# A minibinder on the sheet and loops of a Nudix hydrolase

The surface covered by the binder was a stretch of β-sheet bordered by loops, with exposed aromatic side chains lying among charged and polar ones. It belonged to a Nudix hydrolase domain-containing protein from Alphaproteobacteria, and the partner was a largely helical minibinder of 71 residues.

Target sequence: MTNRPIRLAVRGVLLQGDRLLLVNAWPGGVSDLWCAPGGGVEKGQSLPDNLAREIMEECGLSVTVGAPCLVNEFHNPSDGFHQVEIFFRCQLTSALPPAWTDPEGVVTKRRFFSRDEVQRLHLKPDSLRHIPWSDAIAYDALELLTK

Starting binder: MKWLDLEFDSYEEFKDYLKKLVENNKEIMTEKSFQDFKNLFDYLDKKDAEGKLTDKFINGFIGGRAYYLIQ

Predicted complex (target, then binder):
Amino acid sequence: MTNRPIRLAVRGVLLQGDRLLLVNAWPGGVSDLWCAPGGGVEKGQSLPDNLAREIMEECGLSVTVGAPCLVNEFHNPSDGFHQVEIFFRCQLTSALPPAWTDPEGVVTKRRFFSRDEVQRLHLKPDSLRHIPWSDAIAYDALELLTK
Amino acid sequence: MKWLDLEFDSYEEFKDYLKKLVENNKEIMTEKSFQDFKNLFDYLDKKDAEGKLTDKFINGFIGGRAYYLIQ
């Protein structure tokens, strides 16, 4: 349990105008938590290719993937879970389709939020409240317990 | 049953793992996060009863996002 591998995930920071794309973190009305689209990295594809694939699957959107803007790292000592998430700025290259369906049924809501709206959302990670609207590149250590 | 890097012999073993995860981290969780996990257990029980809890669904659905509730 405590000797678990480090999980790598990629997430998209996609602004359309001044509005940030977010998706439901949980299906079925389990939670009102929002997060950036993306997911775990599959071997054999670059990080940008993994991310473009995830955004198409989850949101039905075509994007170009730009520079990284946020790395967060979370380690839970109680069960050994350790994850690094790398966030990339993205640019939309397609029109918004009027409807889409995530074939896995996981993402059921896709929405663009203004910066003001984002401040009032249940949202993770917290850095998404600021990083999308800045030029910053940031690292976030979200470890619960460190020595 | 496989979730992330972990393997379980049954849904009950997987659910017990999640319950321990909540118990071991309860002091840093908000009341909201506690309620979200309670809703999650109800949802998972339903999906198990319907025979729809596949490894692909569990990893797409929960993945690492369970840990967003204990950050």

All structures and binding effects described here came from a model, and none is an experimental finding. Each mutant carried a single change and was compared with the working design, meaning the best one up to that point.

## The binder's C-terminal end and the target's sheet

Gln71Phe, at the last position of the binder, left predicted binding about the same and was not kept. The glutamine had rested on the target's Phe74. The ring did so too, also reaching Leu142 and Leu144, while its backbone hydrogen-bonded to Lys124. Elsewhere, the binder's Asn25 and Arg65 lost hydrogen bonds, which may have offset the extra packing.

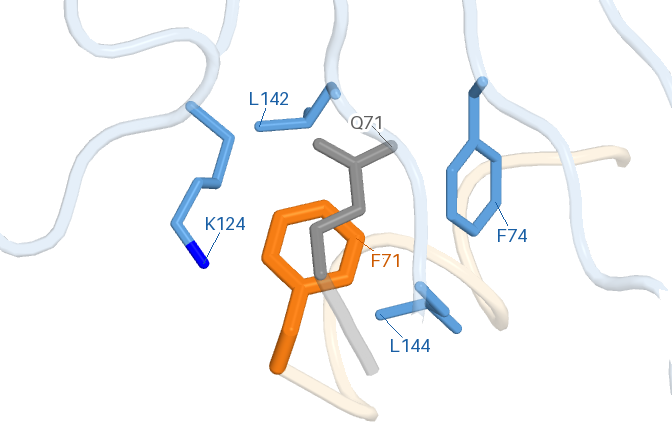
Gln71Phe near Phe74, Lys124, Leu142 and Leu144, with the old side chain gray, the new one orange and target residues blue. Throughout, dashed lines are the polar contacts of just the one model drawn; the text follows the consensus of the predictions, so the two can differ.

Gly64Thr, in helix 4, gave stronger predicted binding and became the working design. Glycine had only grazed the target's Arg7, Phe81 and Gln83, whereas threonine sat against all of them. A small side chain probably filled space that glycine had left empty above the sheet.

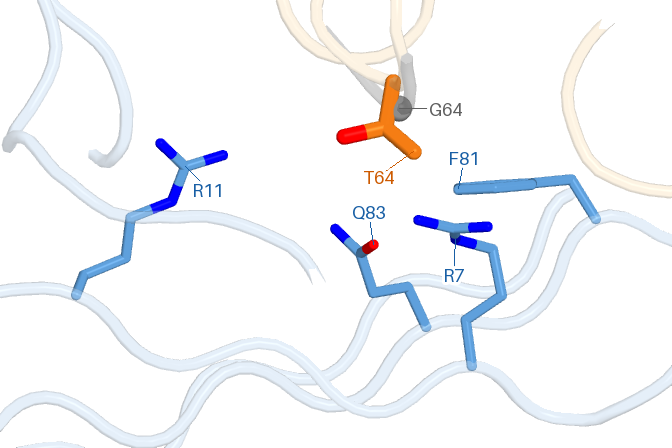
Gly64Thr with the target's Arg7, Arg11, Phe81 and Gln83.

## The Trp26 loop and the Phe74 patch

Leu40Phe, in helix 2, was a poorer predicted binder. Leucine had lain against the target's Trp26 and Val30, and phenylalanine added Pro27. However, the neighbouring binder residue Asn39 let go of Val30, and Thr64 came off Phe81, suggesting that the larger ring disturbed the fit around it.

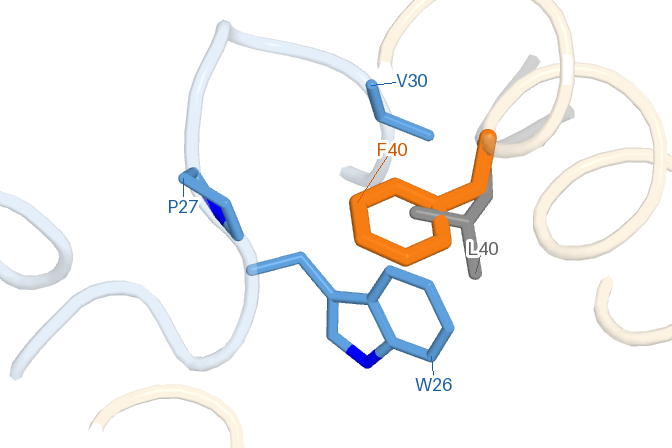
Leu40Phe beside the target's Trp26, Pro27 and Val30.

With Tyr67Trp, in helix 4, predicted binding was weaker. Tyrosine had packed against the target's Phe74, Asp79 and Phe81 while hydrogen-bonding to Arg4 and Asp79. Tryptophan preserved the packing and added Asn76, but made neither hydrogen bond. The tyrosine hydroxyl, which can both donate and accept, seemed to matter more than a broader ring.

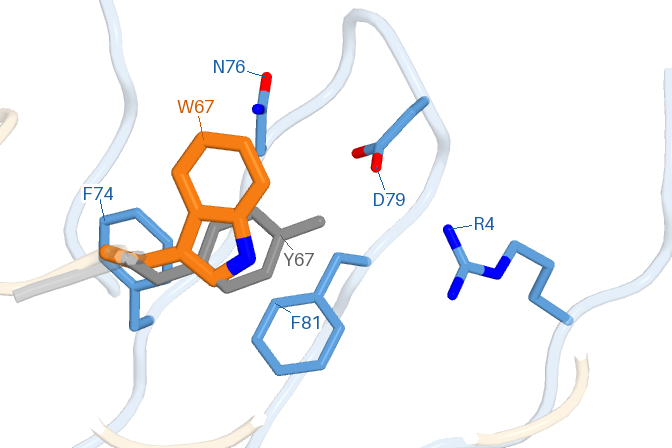
Tyr67Trp among the target's Arg4, Phe74, Asn76, Asp79 and Phe81.

Tyr68Gln, next along the helix, was more likely to bind, by the model, and was carried forward. Tyrosine had contacted the target's Leu33, Cys35, Glu85 and Lys124, with a hydrogen bond to Glu85. Glutamine touched only Phe74 and Lys124, but the binder's Asn25 and Tyr67 both gained contact with the target's Asn76. Perhaps the slimmer side chain let the binder settle more comfortably.

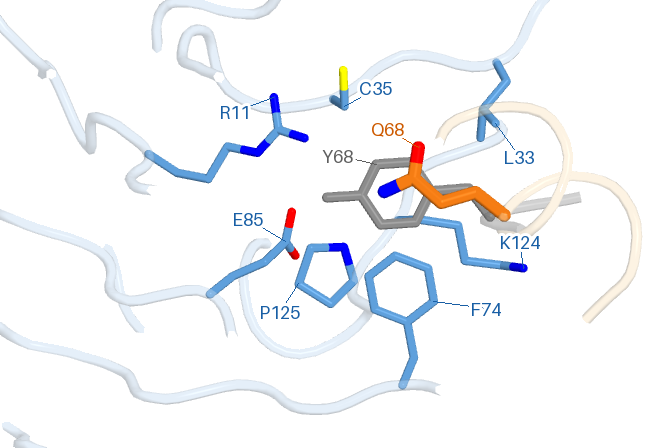
Tyr68Gln with the target's Leu33, Cys35, Phe74, Glu85 and Lys124.

Asp36Gln, in helix 2, made a better predicted binder and joined the working design. Aspartate had hydrogen-bonded to the target's Ser31, but sat close to the like charge of Asp32. Glutamine kept the bond to Ser31, formed another to Asp32 and lay against Val30. A neutral amide had apparently turned a repulsion into a favourable pairing.

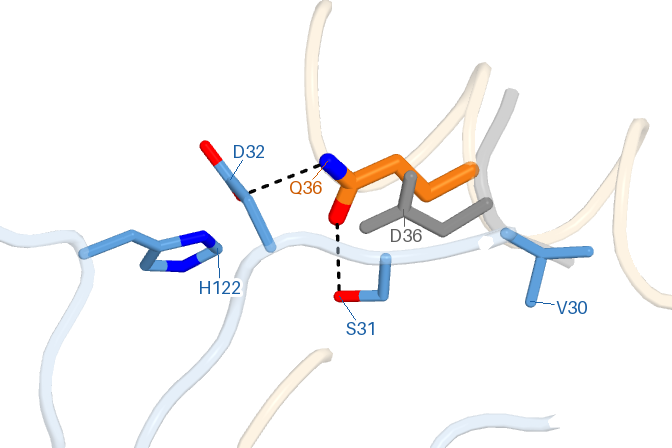
Asp36Gln near the target's Val30, Ser31, Asp32 and His122.

Tyr67Trp was tried again on this background, and predicted binding was much weaker. Where tyrosine had bridged the target's Arg4 and Asp79 and lain across the Phe74 patch, tryptophan held no consistent contact at all. The binder's Gln36 also lost its bond to the target's Asp32, hinting that the disturbance spread across the interface.

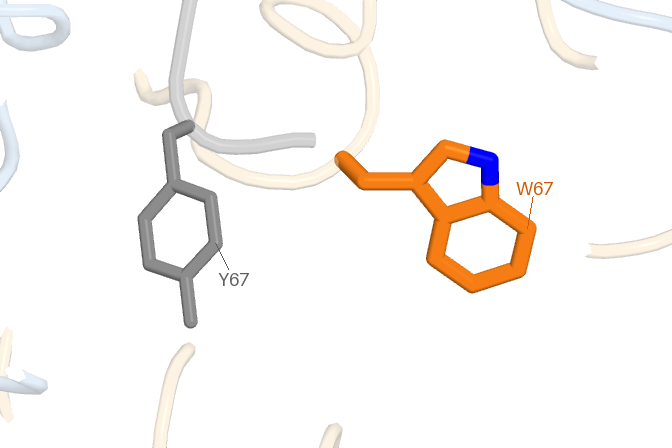
Tyr67Trp, with the old binder laid onto the new pose and no target residue near enough to draw.

Gln68Tyr restored the original helix 4 residue and gave a far poorer predicted binder. Tyrosine recovered the target's Leu33 and the hydrogen bond to Glu85, and still touched Lys124, but lacked glutamine's contact with Phe74. The contacts hardly accounted for so large a drop, though both directions of the swap favoured glutamine.

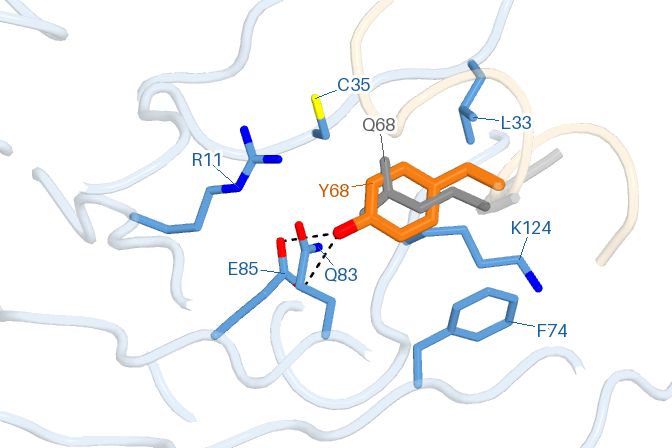
Gln68Tyr with the target's Leu33, Phe74, Glu85 and Lys124.

## The Asp79 loop and the flanks of the site

Tyr17Arg, in helix 1, was far less likely to bind, by the model. Tyrosine had hydrogen-bonded to the target's Asp79. Arginine might have been expected to pair with that carboxylate, yet it found no stable partner. Its flexibility, or the positive charge of the target's nearby Arg4, may have worked against it.

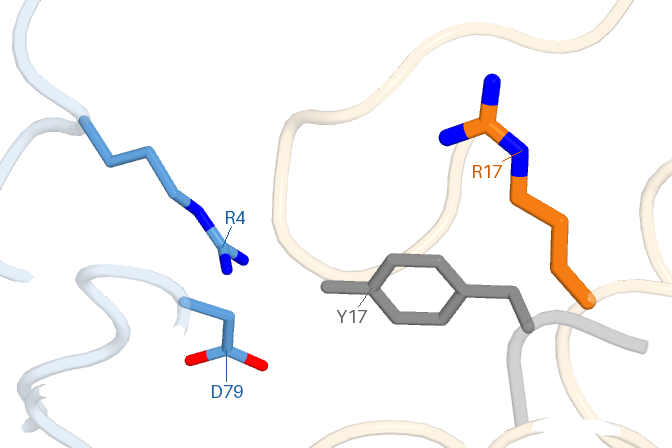
Tyr17Arg near the target's Arg4 and Asp79.

Predicted binding weakened with Tyr43Leu, in helix 2. The tyrosine had covered Pro27, Gly28 and Val30 of the target, while leucine only brushed Val30. Aromatic rings lie well against proline and exposed backbone, and a shorter, branched side chain probably could not span this loop.

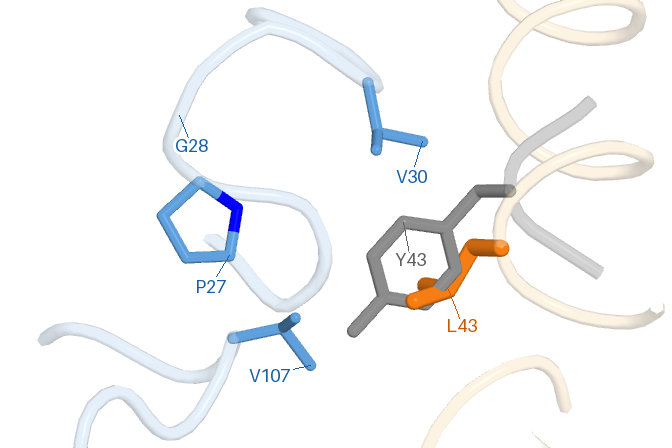
Tyr43Leu beside the target's Pro27, Gly28 and Val30.

Leu6Thr, in the binder's second strand, made no real difference to predicted binding, and leucine stayed. Leucine had leaned on the target's Arg4, and threonine touched Met1 instead. This edge of the interface appeared to tolerate either arrangement.

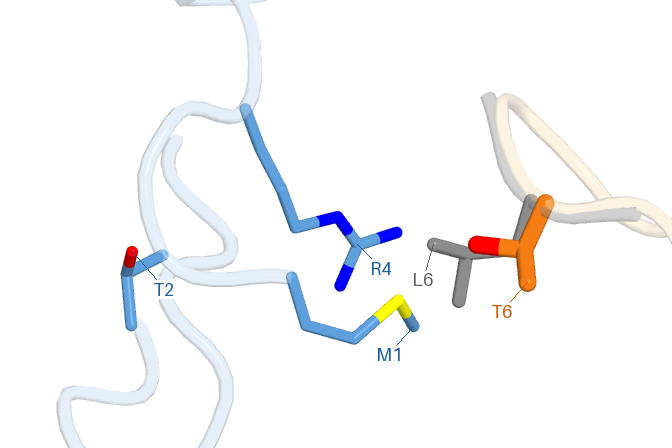
Leu6Thr with the target's Met1, Thr2 and Arg4.

Lys32Ala, in helix 2, produced a poorer predicted binder. The binder's lysine had formed a salt bridge with the target's Asp32 and rested against His122. Alanine made no lasting contact, and losing both the charge and the reach was the likely cost.

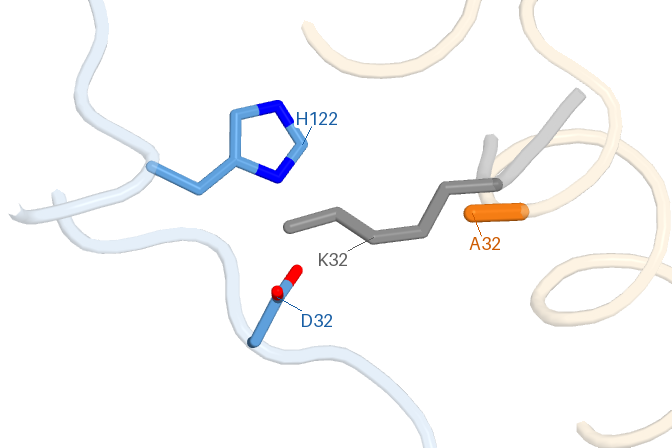
Lys32Ala near the target's Asp32 and His122.

Back in helix 1, Tyr17His made predicted binding much weaker. Histidine hydrogen-bonded to the target's Asp79 just as tyrosine had, so that bond alone was not enough. As in the arginine mutant, the binder's Gln36 lost its bond to the target's Asp32, and Leu69 left the target's Leu33. Tyrosine's size and shape may have helped to position the binder as a whole.

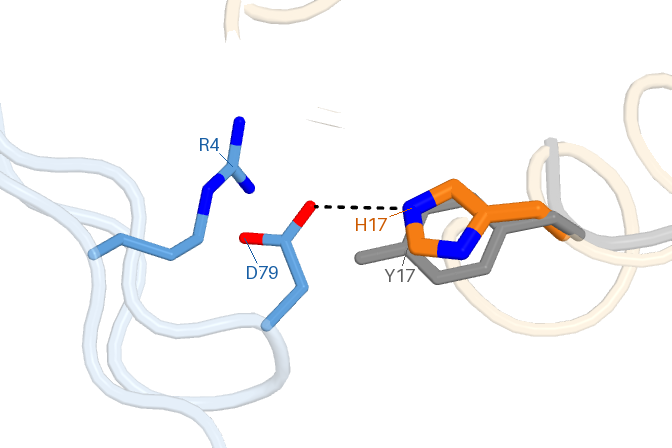
Tyr17His with the target's Arg4 and Asp79.

Ile28Leu, also in helix 1, was less likely to bind, by the model. Both isomers packed against Leu145 and Thr146 in the target's C-terminal tail. The only contact lost was between the binder's Lys32 and the target's His122, but that had also gone with Leu6Thr, so the cause remained unclear.

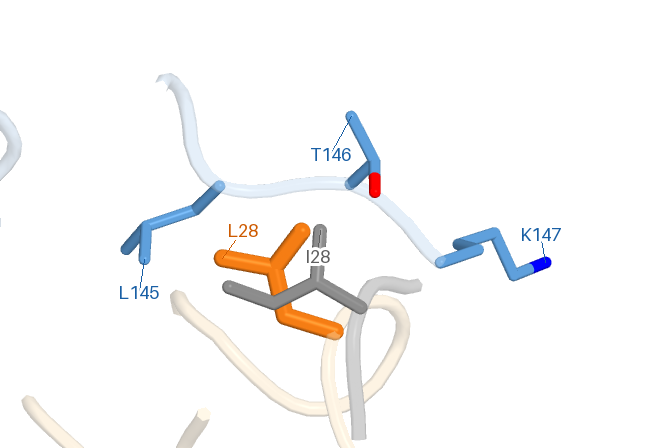
Ile28Leu against the target's Leu145, Thr146 and Lys147.

## Around Asn76 and along helix 3

Tyr67Asp, in helix 4, was a much poorer predicted binder. Aspartate still touched the target's Phe74, Asn76 and Phe81, and hydrogen-bonded to Asn76. It gave up tyrosine's bonds to Arg4 and Asp79, as tryptophan had, and placed a negative charge next to Asp79. That repulsion probably compounded the loss.

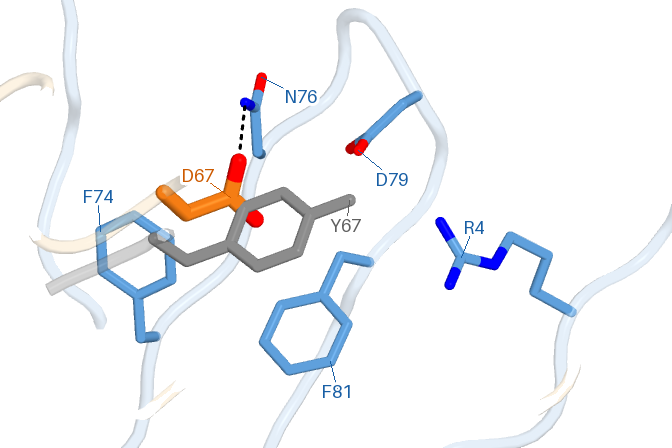
Tyr67Asp among the target's Arg4, Phe74, Asn76, Asp79 and Phe81.

For Lys56Asn, in helix 3, predicted binding was far weaker, and the model could not place the mutant on the target with confidence. The lysine had formed a salt bridge with the target's Glu104 in the starting design, but had no persistent contact in the working design. Direct contacts therefore offered no explanation, although asparagine's lower helix propensity might have played a part.

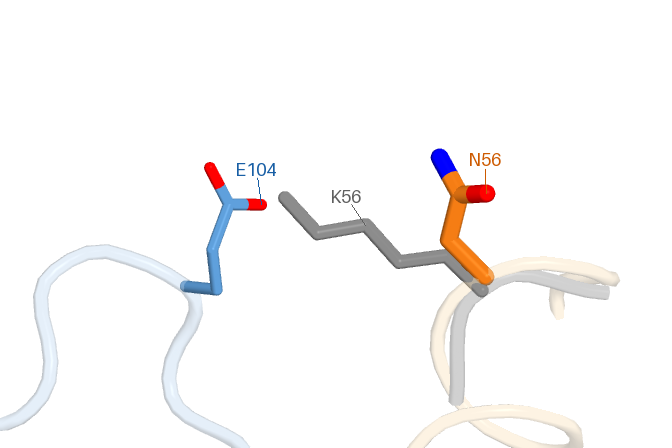
Lys56Asn near the target's Glu104, with the mutant laid onto the earlier design's pose.

Asn25Gln, in helix 1, left the binder much less likely to bind, by the model. Asparagine had hydrogen-bonded to the target's Asn76 and Ser78. Glutamine lost both bonds and lay against Thr146 instead, while the binder's Ile28 slipped off Leu145. With the same amide on a longer stem, it probably overshot its partners.

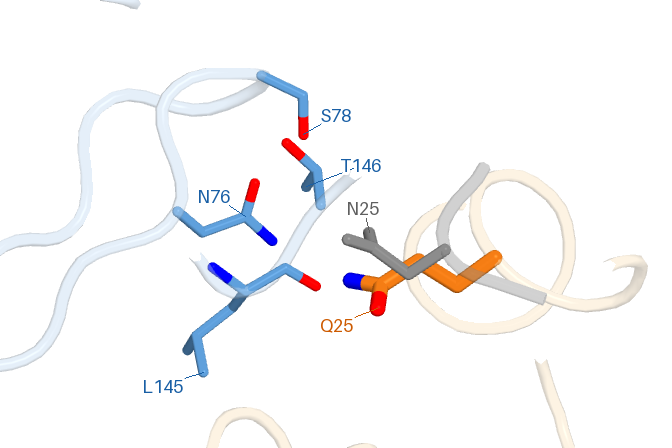
Asn25Gln with the target's Asn76, Ser78, Leu145 and Thr146.

Phe57His, in helix 3, left predicted binding essentially unchanged and was not adopted. Phenylalanine had touched the target's Pro27, and histidine made no regular contact. That interaction seemed dispensable, perhaps because the binder's Tyr43 and Phe61 also covered the proline.

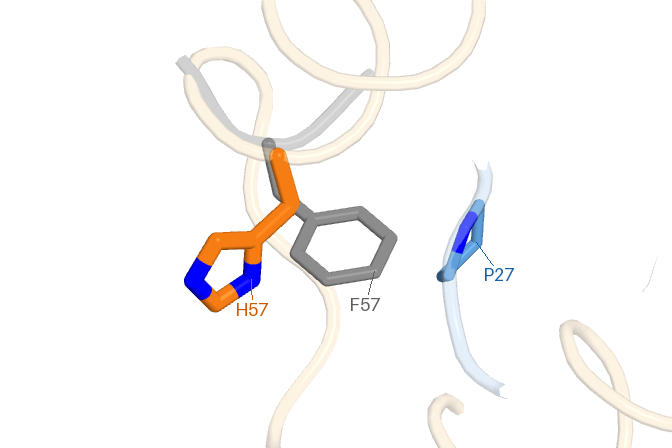
Phe57His beside the target's Pro27.

## The interface as a whole

The best design combined Gly64Thr, Tyr68Gln and Asp36Gln. It was a far better predicted binder than the starting design, and its interface was modelled with confidence.

Final binder: MKWLDLEFDSYEEFKDYLKKLVENNKEIMTEKSFQQFKNLFDYLDKKDAEGKLTDKFINGFIGTRAYQLIQ

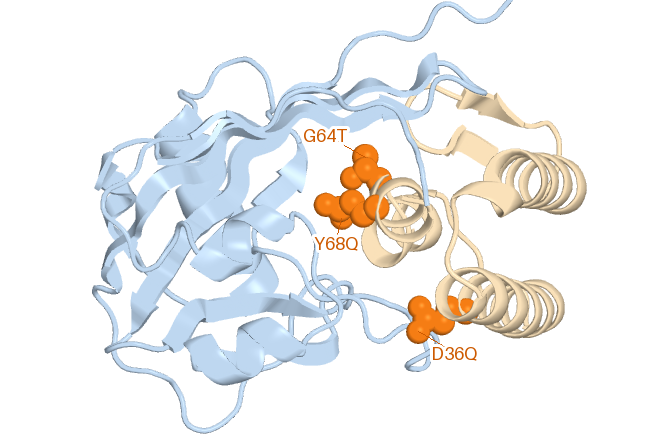
The final complex, with the target pale blue, the binder pale orange and the side chains that differ from the start as orange spheres.

Over the sheet, the predictions favoured tyrosine at binder position 67, its ring on the target's Phe74 and Phe81 and its hydroxyl bonded to Arg4 and Asp79. Around it they preferred a small threonine to glycine at 64, and a slim glutamine to tyrosine at 68. The target's loop from Asn76 to Asp79 was best met by the binder's Tyr17 and Asn25, where even related side chains fared much worse.

On the other side, the target's Asp32 suited a positive lysine at binder position 32 and a neutral amide at 36. The loop from Trp26 to Val30 suited leucine at binder position 40 and a broad aromatic ring at 43. The model also preferred Ile28 and Lys56 in the binder, for reasons the contacts did not reveal, while positions 6, 57 and 71 tolerated the changes tried.

The predictions argued against placing a carboxylate beside the target's Asp32 or Asp79, enlarging the binder's Leu40 or Tyr67, or lengthening its Asn25. Extra contacts alone were a poor guide, and the model favoured side chains whose size and charge fitted the local surface.